# Fitting a nanobody to a helical site on valyl-tRNA synthetase

A protein surface that mixes charged and hydrophobic side chains poses a double problem: a binder must cover the nonpolar parts without stripping water from charges that it cannot pair. This site on valyl-tRNA synthetase was such a surface, built mostly of helices with some adjoining loops. All structures and binding effects described here were computed, and none is an experimental measurement.

Target sequence: MIKQMTIALMLIAPGVLASQVDDTNNSIVEYATRTAKDYCHPSNTECVIEFSSKITAAFKDGQNDVEHRRMKEKTLSKRYEQRLNVTECVPSDKKYKEICASMVDRLVDSYNRGLNSK

Starting nanobody: AVQLQASGGGFVQPGGSLRLSCAASGFSSIPYITGWFRQAPGKEREFVSAITSGLGTTYYADSVKGRFTISRDNSKNTVYLQMNSLRAEDTATYYCARAFMGADIDPYDEDDYHVWGQGTQVTVSS

Residues are numbered sequentially along each chain, not by an antibody scheme. Every mutation was made in the binder, and each trial was built on and compared with the running best.

## 1. F100R+H114Y

The CDR3 pair F100R+H114Y was predicted to bind worse than the starting design, which remained the running best. Binder F100 had rested against target C100 and M103, and binder H114 against target Y96. The variant could not be placed reliably, so its contacts were unknown. Bringing a charge to a nonpolar patch was a plausible cost, but the two mutations could not be judged separately.

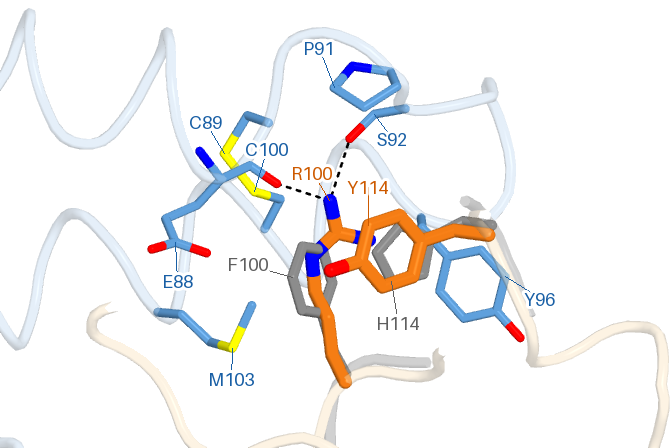
F100R+H114Y, with old side chains in gray, new ones in orange and target residues, including Y96, C100 and M103, in blue. Only one of the repeated predictions is pictured each time, with dashes for its possible hydrogen bonds; the discussion ignores those that don't recur across predictions.

## 2. I30E+S53Y

With I30E+S53Y, the nanobody was again predicted to bind worse, and neither mutation was kept. In CDR1, I30 had lain against target E88 and M103, while S53 in CDR2 had hydrogen-bonded to target E50. No dependable binding geometry emerged for the variant. The new glutamate may have been repelled by target E88, or tyrosine may have been too long to reproduce the serine's bond.

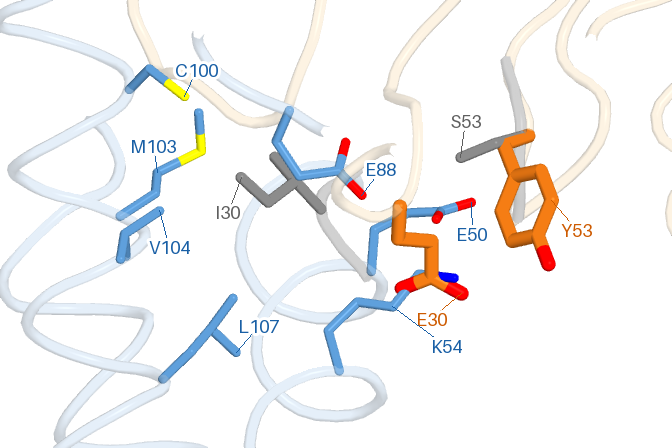
I30E+S53Y laid onto the earlier design's pose, with target E50, K54, E88 and M103.

## 3. S29A+I30F

S29A+I30F, in CDR1, was predicted to bind better and became the running best. Binder position 29 bonded to target E88 through its backbone, so alanine preserved that link. F30 kept the isoleucine's contacts with target E88 and M103 and also reached C100 and L107. Elsewhere, binder F100 gained contact with target Y96 and I99, and binder V115 with target Y96. The aromatic ring probably filled the hydrophobic patch more completely, although its effect was not isolated.

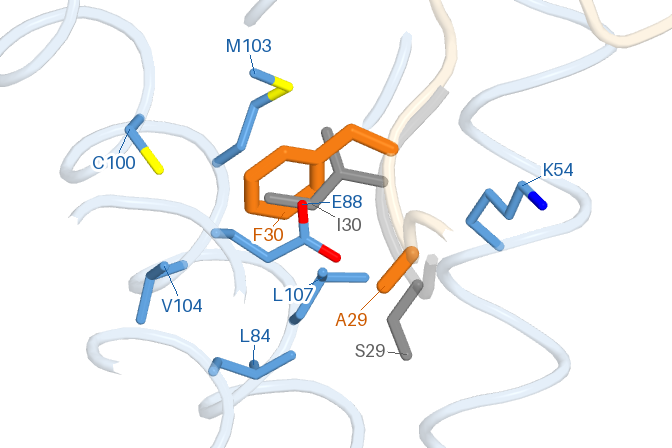
S29A+I30F with target E88, C100, M103 and L107.

## 4. T52I+Y59N

The variant carrying T52I+Y59N in CDR2 was predicted to bind worse and was set aside. Binder T52 had both touched and hydrogen-bonded to target E46, whereas isoleucine made no lasting contact. Position 59 had no persistent partner on the target before or after. The simplest inference was that the carboxylate of target E46 favored threonine's hydroxyl, which isoleucine lacks.

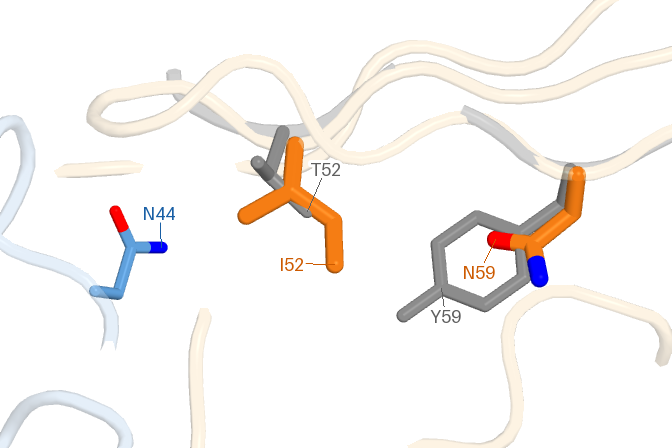
T52I+Y59N with target N44, the old binder laid onto the new pose.

## 5. S53K+A103Y

S53K+A103Y was predicted to bind worse, leaving the running best unchanged. Lysine might seem a natural partner for target E50, but binder K53 lost the serine's hydrogen bond to it and lay near target K54, where repulsion was likely. In CDR3, Y103 only grazed target Y39 and H41, much as alanine had. Binder F100 also lost contact with target C100, and binder V115 with target Y96.

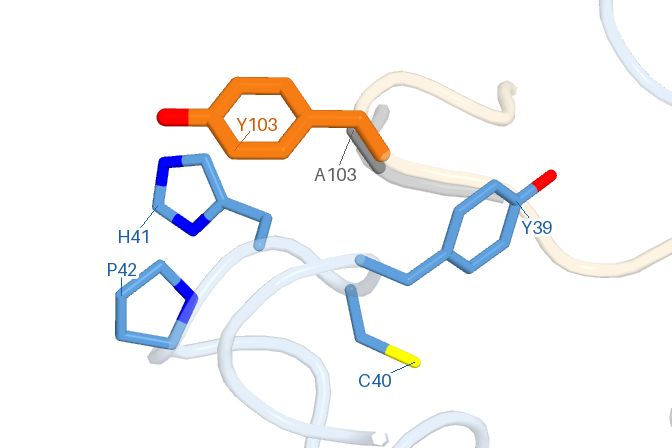
A103Y with target Y39, C40, H41 and P42.

## 6. F30W+F100W

Enlarging two rings through F30W+F100W gave a design predicted to bind far worse, and both phenylalanines stayed. Together they had covered a nonpolar stretch that included target Y96, I99, C100, M103 and L107. The variant's position on the target was too uncertain to assign contacts. Because both phenylalanines touched target C100 and M103, two tryptophans may have crowded the same space.

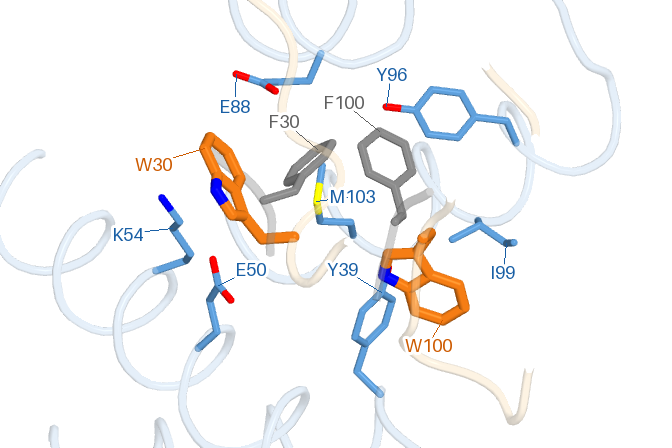
F30W+F100W with target E88, Y96, I99 and M103.

## 7. Y32I+H114Y

Y32I+H114Y was predicted to bind better, and both mutations were carried forward. Position 32 in CDR1 only brushed target E50 with either side chain. Y114 lay against target Y96 as histidine had, perhaps offering it a broader aromatic face. The backbone of binder M101 gained a hydrogen bond to target Y39, while binder V115 lost contact with target Y96. That H114Y was tolerated here pointed to F100R as the likelier liability in trial 1.

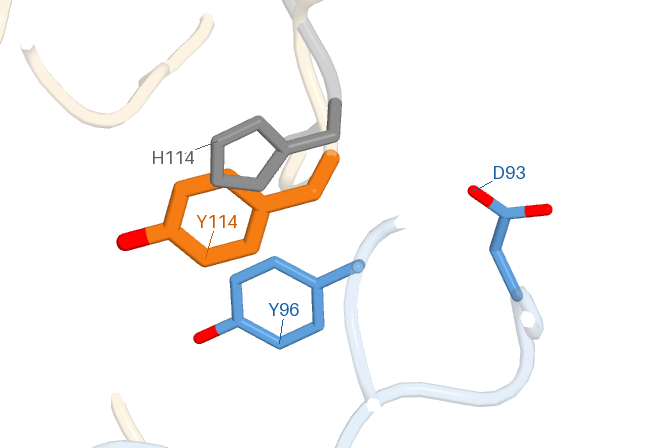
H114Y with target D93 and Y96.

## 8. L55M+D112E

After L55M+D112E, the nanobody was predicted to bind about as well as before, and the running best stood. In CDR2, M55 reproduced leucine's packing and backbone hydrogen bond with target E46. In CDR3, E112 lost the salt bridge that aspartate had made with target K95, and binder M101 lost its bond to target Y39. These links may have been worth little, as is common where water competes for polar groups.

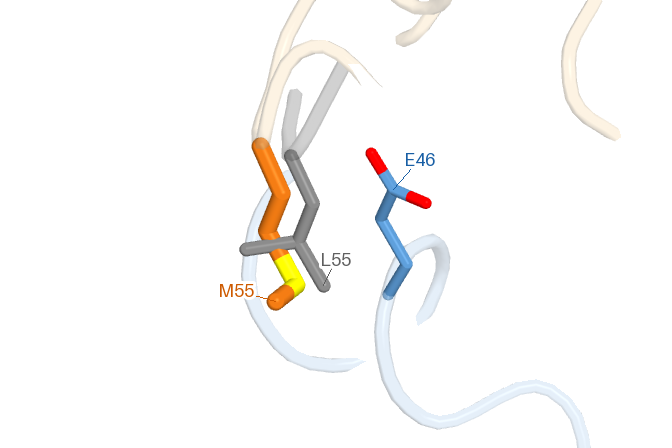
L55M with target E46.

## 9. F27H+P31Y

The CDR1 pair F27H+P31Y was predicted to bind far worse and was discarded. Binder P31 had sat against target E50 and F51, but tyrosine found no stable contact, and position 27 remained peripheral. The nanobody shifted on the target. Despite some new contacts, it lost hydrogen bonds from its A1 to target V86 and from its S28 to target K54, along with its F30 contact with target C100. The compact, rigid proline may have both fitted the helix surface and held CDR1 in shape.

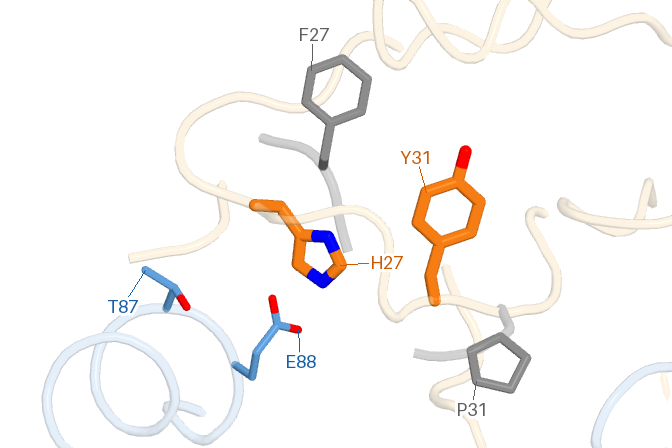
F27H+P31Y with target T87 and E88, the old binder laid onto the new pose.

## 10. G54S+L55Y

G54S+L55Y, in CDR2, was predicted to bind worse and was not retained. Binder G54 had made a backbone hydrogen bond to target E50, whereas serine pressed against target E46 and E50 without that bond. Y55 kept leucine's interactions with target E46. Glycine may have let the backbone approach the carboxylate more closely, though a cost from the tyrosine could not be excluded.

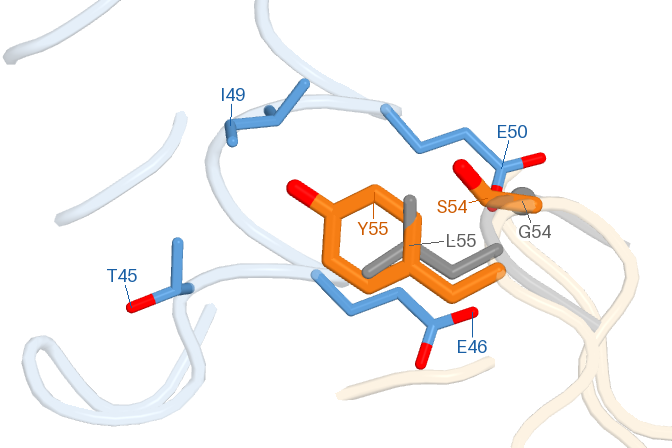
G54S+L55Y with target T45, E46, I49 and E50.

## 11. F100P+I105E

With F100P+I105E in CDR3, the design was predicted to bind better and became the running best. Binder F100 had touched target I99, C100 and M103, while proline settled against target Y96 and I99. E105 made only glancing contact with target Y39 and I99. Binder G102 gained a backbone-to-backbone hydrogen bond with target H41, although binder M101 lost its links to target Y39 and C47, and binder A103 its packing against target H41. Proline may have favored a different loop shape, and glutamate may have suited a largely exposed position better than isoleucine.

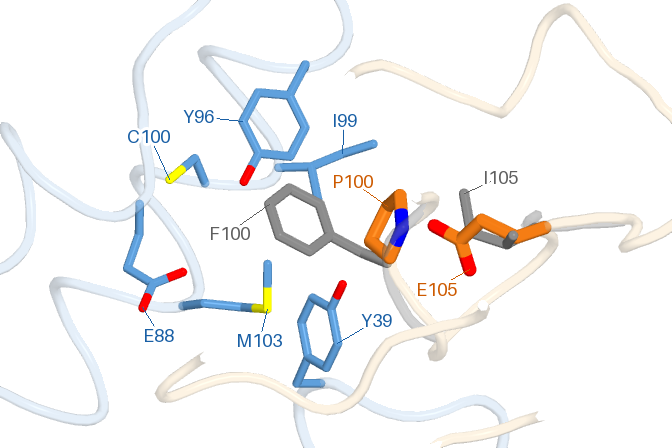
F100P+I105E with target Y39, Y96, I99, C100 and M103.

## 12. F30I+L55N

F30I+L55N was predicted to bind worse, so the running best was kept. Binder F30 had by now spanned target E88, C100, M103, V104 and L107, of which isoleucine retained only M103. Binder A29 gained packing against target E88, and binder N55 preserved leucine's contacts with target E46. Reduced hydrophobic coverage at position 30 was the likelier cause, in agreement with trial 3.

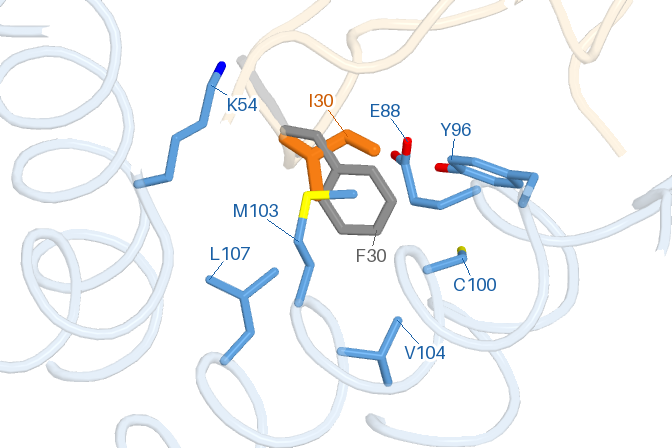
F30I with target E88, C100, M103, V104 and L107.

## 13. M101Y+Y114I

The CDR3 variant M101Y+Y114I was predicted to bind worse and was dropped. Binder M101 had fitted against target E46, whereas tyrosine merely skimmed target Y39, N44, E46 and C47. I114 still touched target Y96 but could not supply the hydrogen bond that Y114 had made to it in the running best. Losing either methionine's flexibility or the phenolic ring at position 114 could have explained the result.

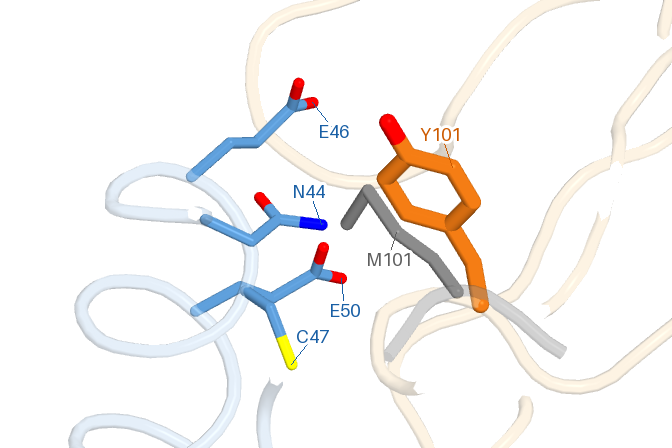
M101Y with target N44, E46, C47 and E50.

## 14. F30I+E105I

Restoring two starting residues with F30I+E105I gave a design predicted to bind far worse, and neither reversion was kept. Binder I30 touched target E88 and M103 but gave up C100, V104 and L107. Binder I105 scarcely reached target I99. Elsewhere, binder M101 and A103 regained their packing against target C47 and H41, respectively, while the hydrogen bonds from binder G102 to target H41 and from binder S53 to target E50 disappeared. The larger drop than in trial 12 suggested that E105 mattered indirectly, perhaps through the shape of CDR3, although the two variants also differed at position 55.

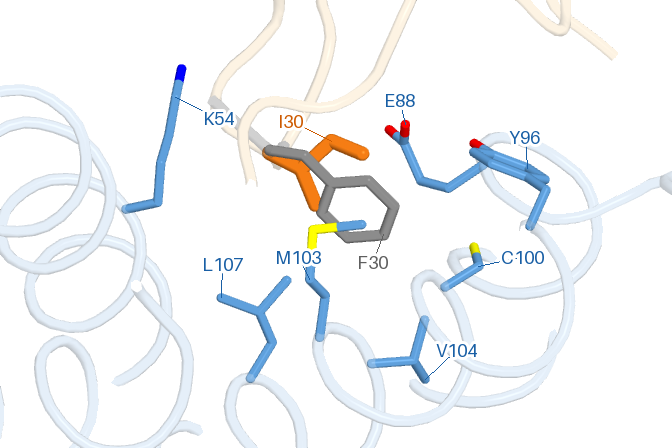
F30I with target K54, E88, C100, M103, V104 and L107.

## 15. A103T+Y114F

A103T+Y114F, in CDR3, was predicted to bind better and was adopted. Threonine packed against target Y39, which alanine had only grazed. F114 gave up the hydrogen bond to target Y96 but nestled among target P91, D93, K95 and Y96. Removing the hydroxyl may have let the ring sit more snugly, though either mutation could have supplied the gain.

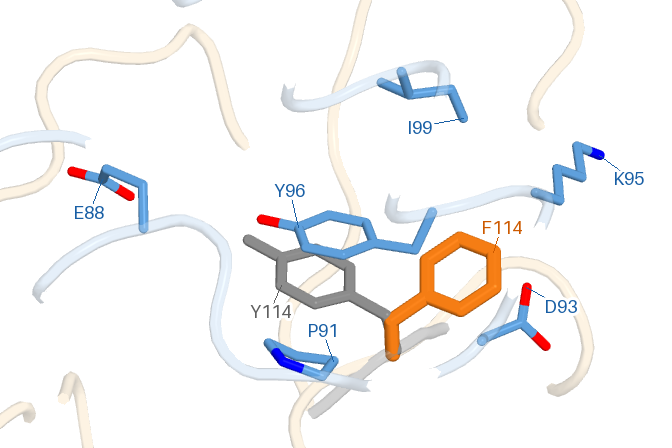
Y114F with target P91, D93, K95 and Y96.

## The final design

The design from trial 15 was the best overall and was predicted to bind far better than the start, with a confidently modelled interface. It carried S29A+I30F+Y32I+F100P+A103T+I105E+H114F.

Final sequence: AVQLQASGGGFVQPGGSLRLSCAASGFSAFPIITGWFRQAPGKEREFVSAITSGLGTTYYADSVKGRFTISRDNSKNTVYLQMNSLRAEDTATYYCARAPMGTDEDPYDEDDYFVWGQGTQVTVSS

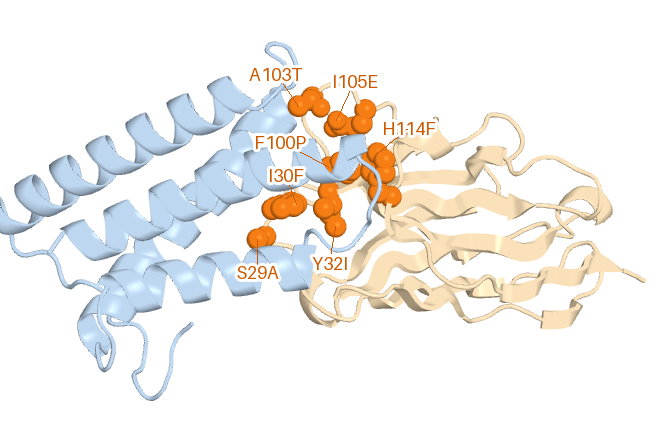
The final complex, with the target in pale blue, the binder in pale orange and side chains that differ from the start as orange spheres.

## What this target wants from a binder

Because mutations came in pairs, preferences at single positions remained inferences. The predictions favored two phenylalanine anchors: binder F30 on the hydrophobic patch around target M103, and binder F114 beside target Y96. They also favored proline at binder position 31, against target E50 and F51, and at position 100, against target Y96 and I99.

Facing the acidic target residues E46 and E50, the preferred binder residues were small hydrogen-bond donors: the hydroxyls of T52 and S53 and the backbone of G54. In CDR3, the best design combined flexible M101, modestly sized T103 and polar E105. Its modelled interface also included backbone pairing of binder A1, V2 and G102 with target V86, T87 and H41, respectively, and salt bridges from binder D104 and D112 to target K95.

The predictions disfavored designs that placed charges or paired tryptophans at binder positions 30 and 100, brought a lysine near target K54, removed the hydroxyl at binder position 52, or added bulk at binder positions 31, 53, 54 or 101.